# Mutating a minibinder against a four-helix bundle copper-binding protein

The target is a four-helix bundle copper-binding protein from Clostridium.

Target sequence: MGIVNTGADPYQACIYACGRCAQACYECLDDCLNEEDVNPRKNCVKILIECAKMCEMSVGLMAMNAQFAKDYCKLCATICDKCSQECKMVQDEHCQKCAQECTTCAEECNKMARM

Starting binder sequence: NKAKKKRLLILEIELAAFQNLFDDIFELKKEVEKEHGDSDDDDMNLNPVLAYYQAMADAVKVRIAAAEASP

Predicted complex (target, then binder):
């Protein structure tokens, strides 16, 4: 069920997961940038930006029922998987929590792409 | 100066991320066009997404130039 419409929405679970993932990526990004040395987290920071922006765009495209939403979700799943893998390599609690959200988002995006 | 170096490092990472996003969407557009053919319908066009990520990358380039020019 959507926020403004009450009809069945095939994208709803994916929209929810992408919204959570984008927020988690931005929270994790802020924590990484506040670390004394960013260099050890360079790859993680880059993928967090990519993932957050990808998920934000996915929410919009799915909410508008855009014709390319499934194709976009396939790419989004790939980026979310990469983000999860990079975040798992970092032992910080915020990165581990972010990795879990990215994994869930990738799973929902893959389901969406196959529909 | 450590603060300037950190700021430039972060900006360069940000630029690389937007460039990667642009490239990923560019490849997606080619794949979509191959599967569905060329379309005049703007709703089937990923060009606004490409323009958005290009604009973000361009804005970061301006910020890098300004940061390098600062004392």
């Amino acid at each position: 069920m959507g926020i403004v419409n009450t009809g069945a929405d095939p994208y709803q679970a994916c929209i929810y997961a992408c919204g959570r993932c984008a927020q988690a990526c931005y929270e994790c990004l802020d924590d990484c940038l506040n670390e004394e040395d960013v260099n050890p987290r360079k790859n993680c920071v880059k993928i967090l930006i990519e993932c957050a922006k990808m998920c934000e765009m996915s929410v919009g495209l799915m909410a508008m029922n855009a014709q390319f939403a499934k194709d976009y979700c396939k790419l989004c799943a790939t980026i979310c998987d990469k983000c999860s893998q990079e975040c798992k390599m970092v032992q910080d609690e915020h990165c581990q929590k972010c990795a879990q959200e990215c994994t869930t988002c990738a799973e929902e995006c893959n389901k969406m792409a196959r529909m | 100066n450590k603060a300037k170096k950190k700021r430039l490092l972060i900006l360069e990472i940000e630029l690389a991320a937007f460039q990667n996003l642009f490239d990923d969407i560019f490849e997606l557009k080619k794949e979509v066009e191959k599967e569905h053919g060329d379309s005049d319908d703007d709703d089937m066009n990923l060009n606004p997404v490409l323009a958005y990520y290009q604009a973000m990358a361009d804005a970061v380039k301006v910020r890098i130039a300004a940061a390098e020019a600062s004392p």

All structures and mutational effects described here come from computation, and none from experiment.

Mutant 1. F18L+Y52G removes two aromatic rings from the starting binder, the first incumbent: F18 in helix 1 lies against target K53, and Y52 in helix 2 against target M57. The mutant scores far below the incumbent. No reliable bound structure emerges. Lost packing or a helix loosened by glycine could be responsible, but the two mutations cannot be judged separately.

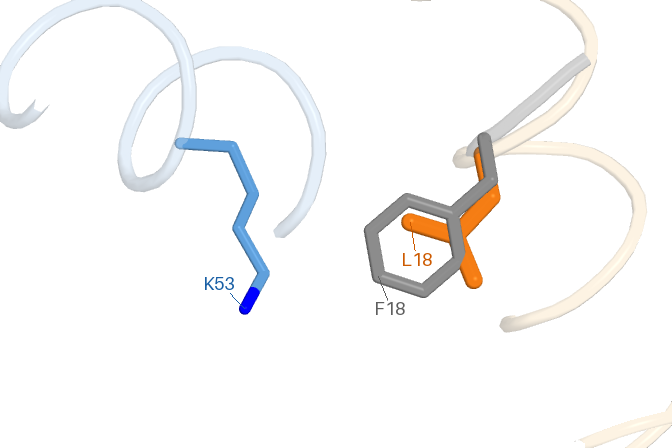
F18L beside target K53, with the old side chain in gray, the new one in orange and target residues in blue. Here and below, any dashes link polar atoms that lie close in one sampled model; the text goes by what most predictions agree on, which may be fewer bonds.

Mutant 2. I25L moves the branch point of a helix 1 side chain that rests on target Y72. The change is predicted to diminish binding. Leucine still touches Y72, but binder Y53 loses its hydrogen bond to the backbone of target K53, suggesting that shape here affects how helix 2 sits.

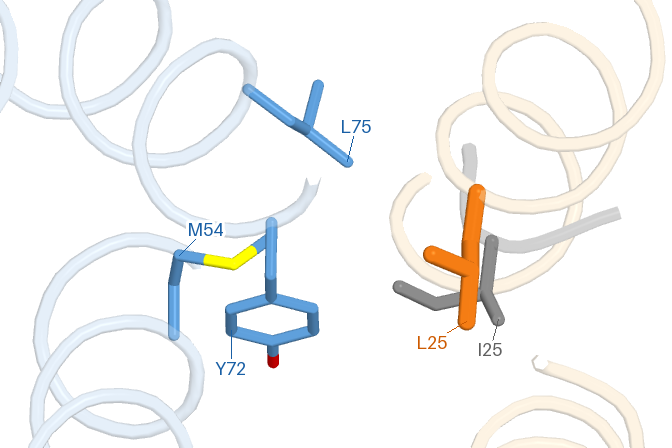
I25L with target M54, Y72 and L75.

Mutant 3. K6W replaces a lysine early in helix 1 that hydrogen-bonds to the backbone of target L33 and E35 and touches V38. It is computed to be unfavorable. Tryptophan lies along target loop residues E36, D37 and V38 without either bond. Broader contact apparently cannot replace a flexible donor reaching backbone carbonyls.

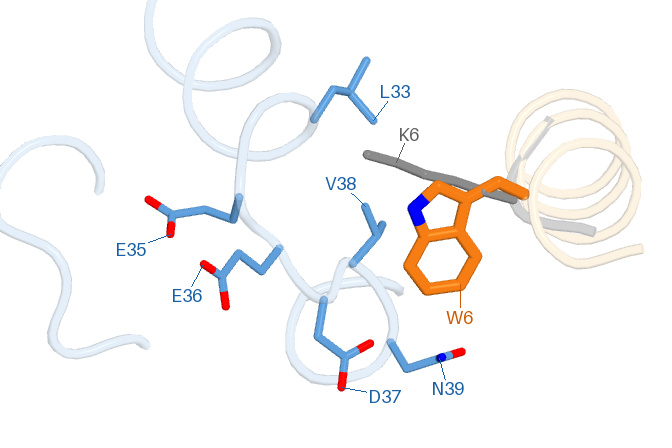
K6W with target L33 and the stretch from E35 to N39.

Mutant 4. L9Y enlarges a helix 1 residue that only grazes target V38, N39 and K42. This is predicted to destabilize the complex severely. The binder cannot be placed with confidence, so contacts offer no explanation, though the rigid ring may be too bulky here.

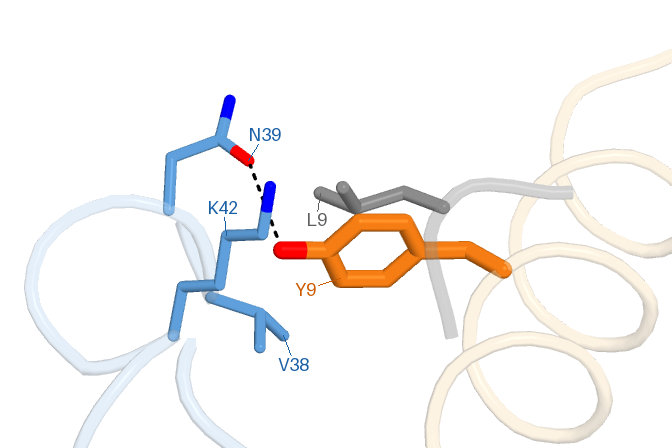
L9Y with target V38, N39 and K42.

Mutant 5. I25M puts a longer, unbranched chain where the binder's isoleucine meets target Y72. It scores far below the incumbent. Methionine keeps that contact, but hydrogen bonds from binder K6 to target L33 and from binder Y53 to target K53 disappear. The added length may push the binder out of alignment.

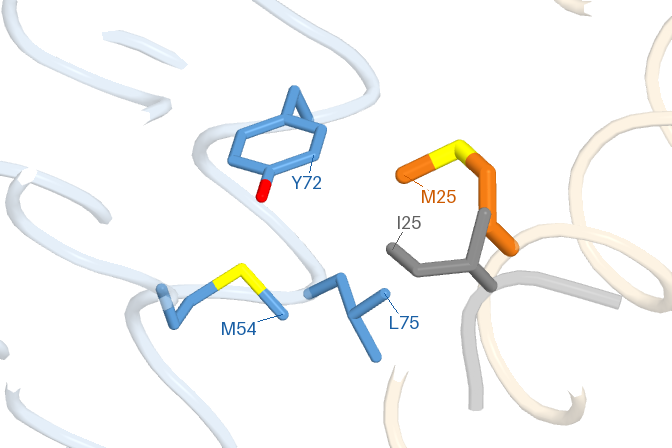
I25M with target M54, Y72 and L75.

Mutant 6. I25V trims one carbon from the same isoleucine facing target Y72. The mutation is predicted to boost binding, and this mutant becomes the incumbent. Valine still touches Y72, and binder V49 now reaches it too. Since leucine and methionine both fare worse, a short side chain probably lets the surrounding surfaces settle together.

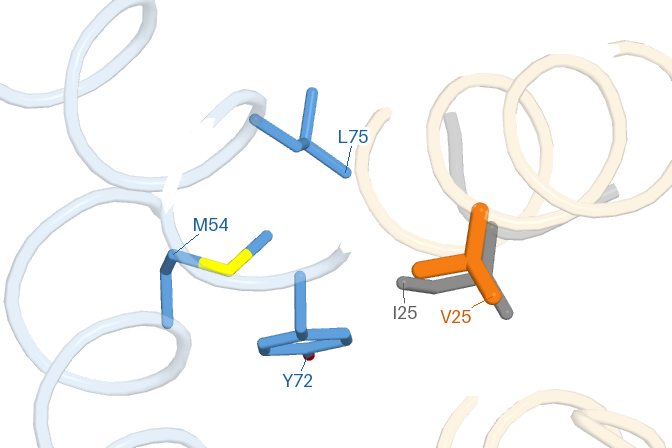
I25V with target M54, Y72 and L75.

Mutant 7. L28G strips away a helix 1 side chain nestled among target D71, Y72 and L75. The result is computed to be highly unfavorable. Glycine scarcely reaches L75, while binder A16 and D24 lose contact with target K46 and L75, respectively. The likely costs are an empty hydrophobic space and a floppier helix.

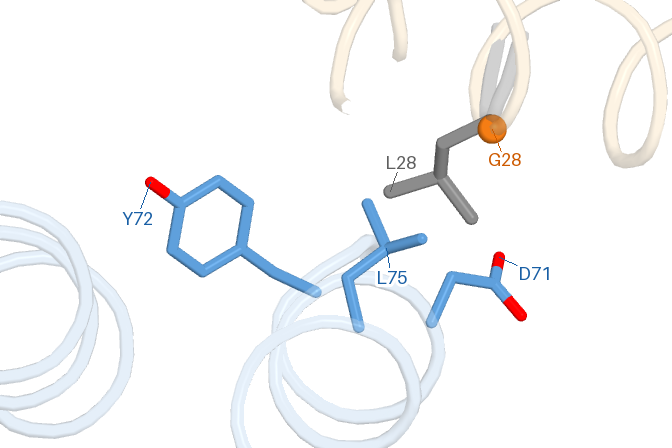
L28G with target D71, Y72 and L75.

Mutant 8. A16E introduces a negative charge in helix 1, where alanine touches target K46. It is predicted to stabilize the complex and joins I25V in the incumbent. Glutamate forms a salt bridge with K46, and this pairing of opposite charges plausibly supplies the gain in this background.

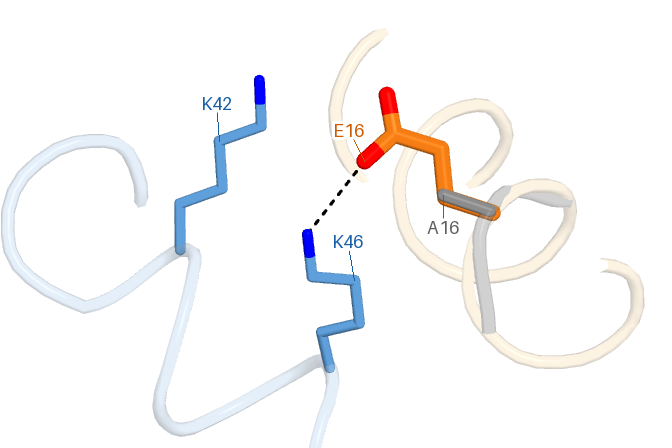
A16E with target K42 and K46.

Mutant 9. I10F+A17H adds two rings to helix 1, where I10 contacts target L33 and A17 contacts target I49. The pair is predicted to diminish binding sharply. The modelled placement is too uncertain for contacts to be read. Crowding is a reasonable guess, but it could arise at either position.

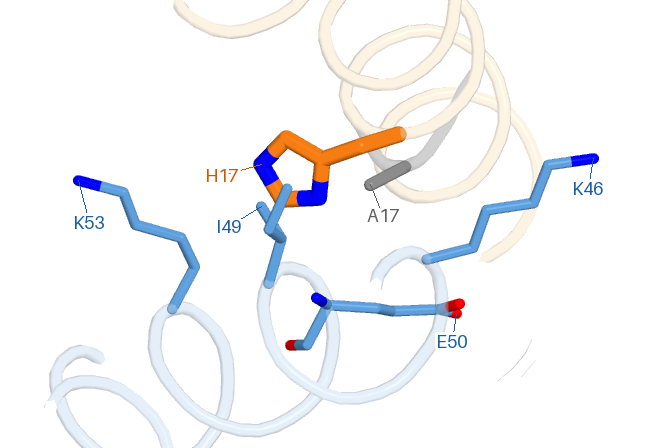
A17H with target K46, I49, E50 and K53.

Mutant 10. I13E swaps in an acid for the helix 1 isoleucine lying across target K42, V45 and K46. The mutant scores below the incumbent. Glutamate touches K42 and forms a salt bridge with K46, but gives up V45. Lysines have long hydrocarbon stems, so this patch probably rewards hydrophobic cover more than a second acid near K46.

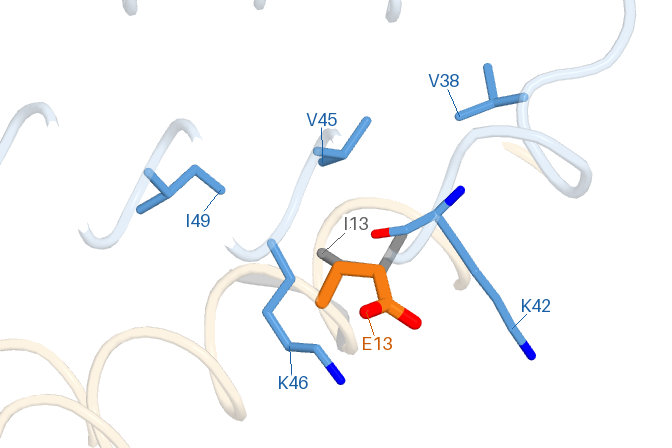
I13E with target V38, K42, V45, K46 and I49.

Mutant 11. E16L exchanges the binder glutamate paired with target K46 for a hydrophobic residue. This is predicted to destabilize the complex. Leucine finds no lasting partner, and binder K6 loses both hydrogen bonds to the target backbone. New packing elsewhere, including binder I13 on target I49, apparently fails to repay the lost polar interactions.

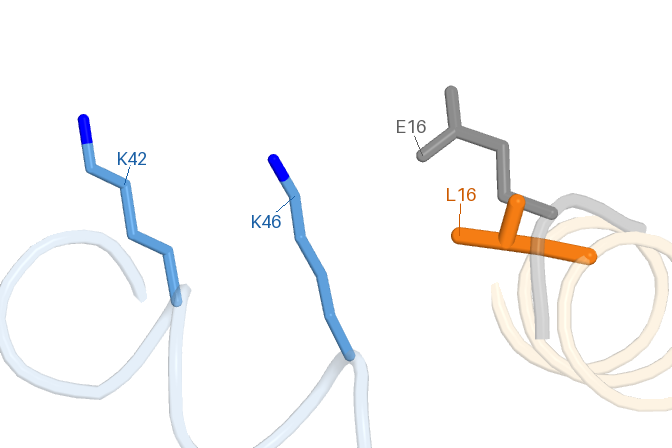
E16L with target K42 and K46.

Mutant 12. Y52L replaces the helix 2 ring that leans on target M57. The substitution is computed to be unfavorable. Leucine only brushes M57. Methionine packs well against aromatic faces, and the shorter side chain probably covers it less well when nothing else changes.

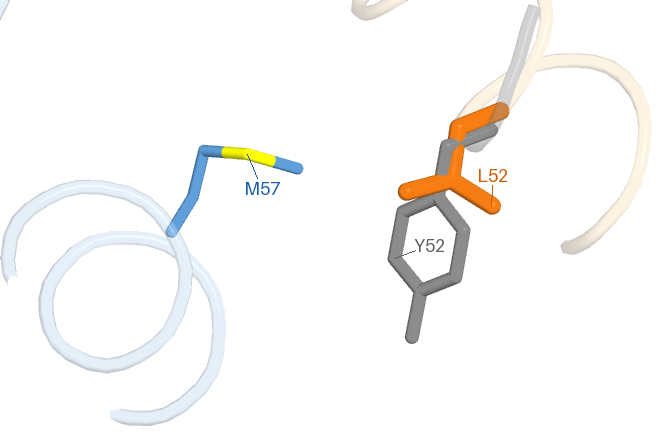
Y52L with target M57.

Mutant 13. N45E alters a residue early in helix 2 that touches target F68. It scores about level with the incumbent and is not kept. Glutamate instead contacts target A66 and hydrogen-bonds to the backbone of Q67, which looks like an even trade along this loop.

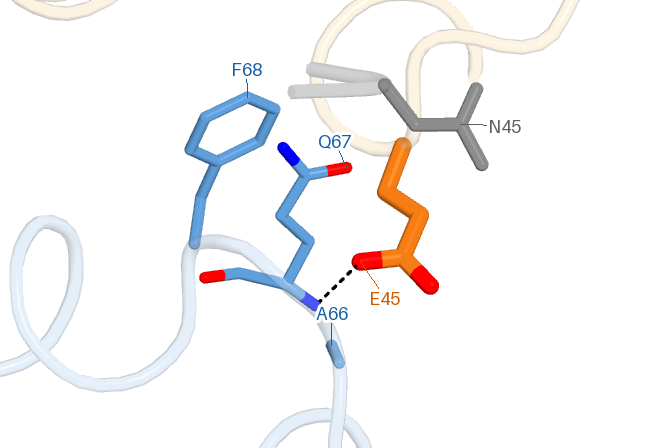
N45E with target A66, Q67 and F68.

Mutant 14. M44E places a charge at the neighboring binder position, where methionine only skims target Q67 and F68. Predicted binding is essentially unchanged, and the incumbent stays. Glutamate makes the same faint contacts, so this position seems to contribute little.

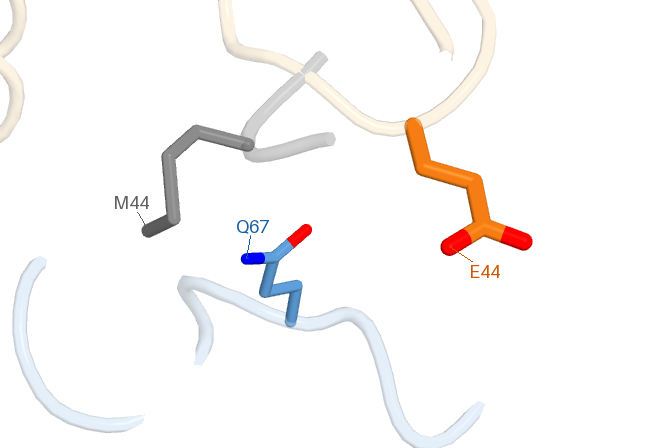
M44E near target Q67, with the old binder superimposed on the new pose.

Mutant 15. D42I+L46F changes two helix 2 residues: D42 has no consistent target partner, and L46 touches target F68. The pair is predicted to boost binding, and both mutations enter the incumbent. I42 now meets target F68, while F46 spans target F68 and Y72. Binder Y53 trades a hydrogen bond with target Y72 for packing against M57. Fuller burial of the target's two rings is the likely benefit, though neither mutation can be credited alone.

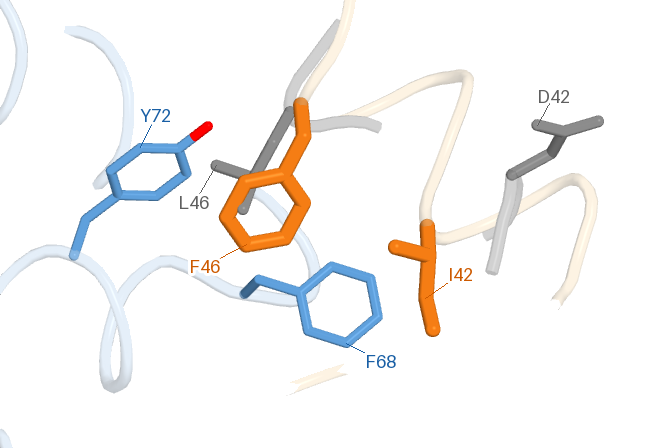
D42I+L46F with target F68 and Y72.

Mutant 16. Y52R+Y53T replaces two helix 2 tyrosines that both contact target M57. The combination is computed to be roughly neutral and is not retained. R52 hardly reaches M57, but T53 maintains contact. Packing shifts elsewhere: target K53, for example, gains binder M56 and loses binder L21. Such rearrangement may offset a loss at position 52 that Y52L alone leaves uncompensated.

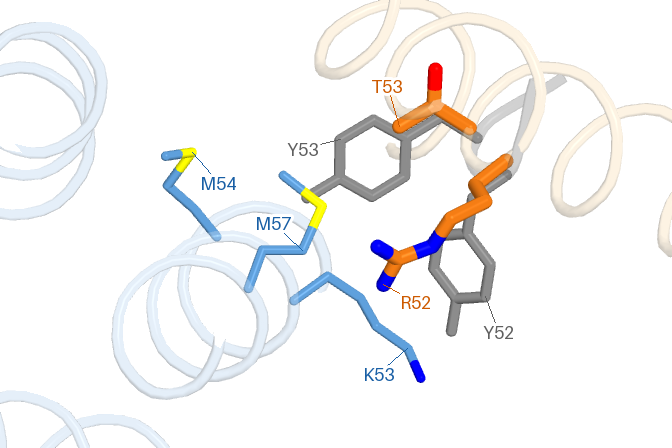
Y52R+Y53T with target K53, M54 and M57.

Mutant 17. E16A+A67V removes the binder's salt bridge to target K46 and enlarges a helix 2 alanine with no steady partner. The mutant scores on a par with the incumbent, which remains in place. A16 just grazes K46, and V67 gains no lasting contact. The contacts do not explain why reversing A16E costs so little. The bridge may matter less in this background, or valine may compensate indirectly.

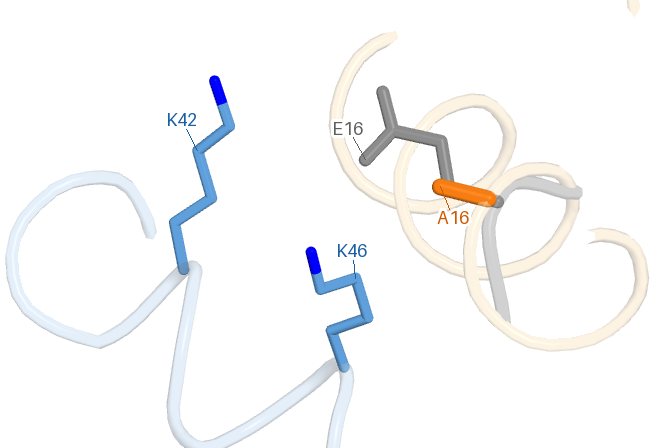
E16A with target K42 and K46.

Mutant 18. D24L replaces a helix 1 aspartate that touches target L75 and sits near the like charge of target E50. The complex is predicted to be about as stable as before, so D24 stays. Leucine removes the repulsion and reaches target L75 and I79, but binder E16 now touches target K46 without a salt bridge. These effects may cancel, or each may be small.

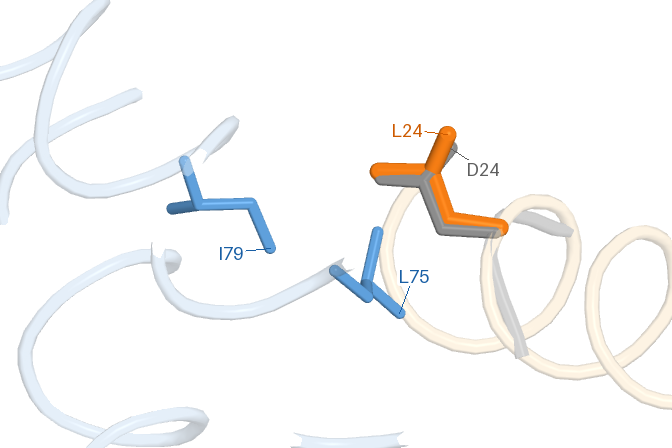
D24L with target L75 and I79.

Mutant 19. A17N puts a larger, polar residue where helix 1 rests against target I49 and E50. It is predicted to diminish binding. Asparagine hydrogen-bonds to the backbone of target V45, K46, I49 and E50 and touches I47. Meanwhile, binder K6 loses its hold on target E35 and V38, and binder L9 leaves target N39. A helical backbone already satisfies its own hydrogen bonds, so the new ones probably add little while the extra bulk displaces helix 1.

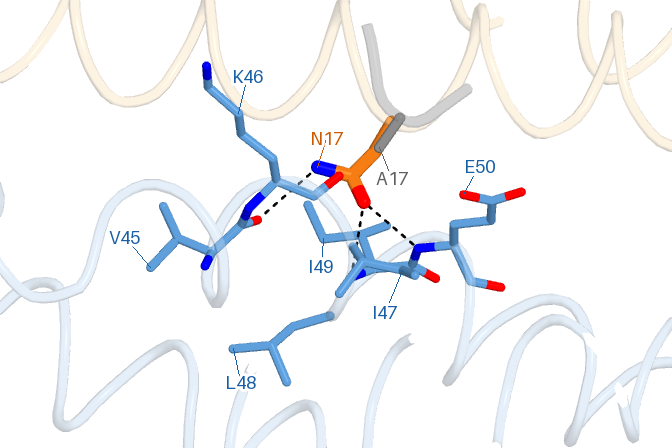
A17N with target residues V45 through E50.

The best design overall is mutant 15, which carries A16E+I25V+D42I+L46F. It scores far above the starting binder, and its interface is predicted with confidence.

Final binder sequence: NKAKKKRLLILEIELEAFQNLFDDVFELKKEVEKEHGDSDDIDMNFNPVLAYYQAMADAVKVRIAAAEASP

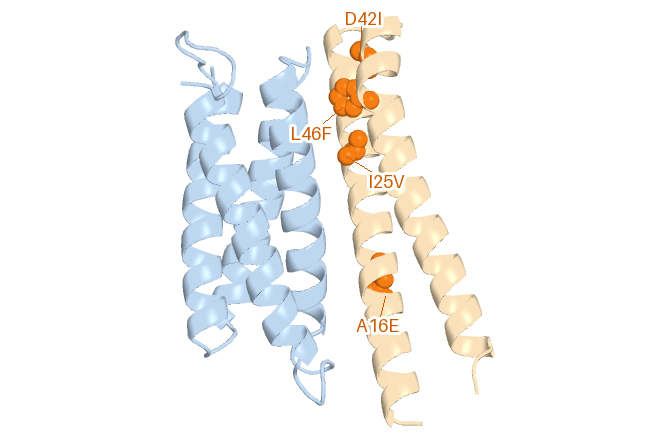
The final complex, with the target in pale blue, the binder in pale orange and side chains that differ from the start as orange spheres.

The predictions favor a binder that covers target F68, Y72 and L75 with hydrophobic side chains of the right size: a compact valine at binder position 25, leucine at 28, and isoleucine at 42 together with phenylalanine at 46. Earlier in helix 1, they favor a hydrophobic residue at 13 over target V45 and a small alanine at 17 against target I49. Tyrosine at binder position 52 suits target M57 better than leucine does, although changing 52 and 53 together can be tolerated.

Among polar contacts, the predictions favor lysine at binder position 6, donating hydrogen bonds to the target backbone, and less consistently glutamate at 16, opposite target K46. Binder positions 24, 44 and 45 tolerate the substitutions tried. Changes to avoid are longer side chains at 25, glycine at 28, tryptophan at 6, tyrosine at 9, an acid at 13, leucine at 16 and added bulk at 17, along with the pair F18L+Y52G.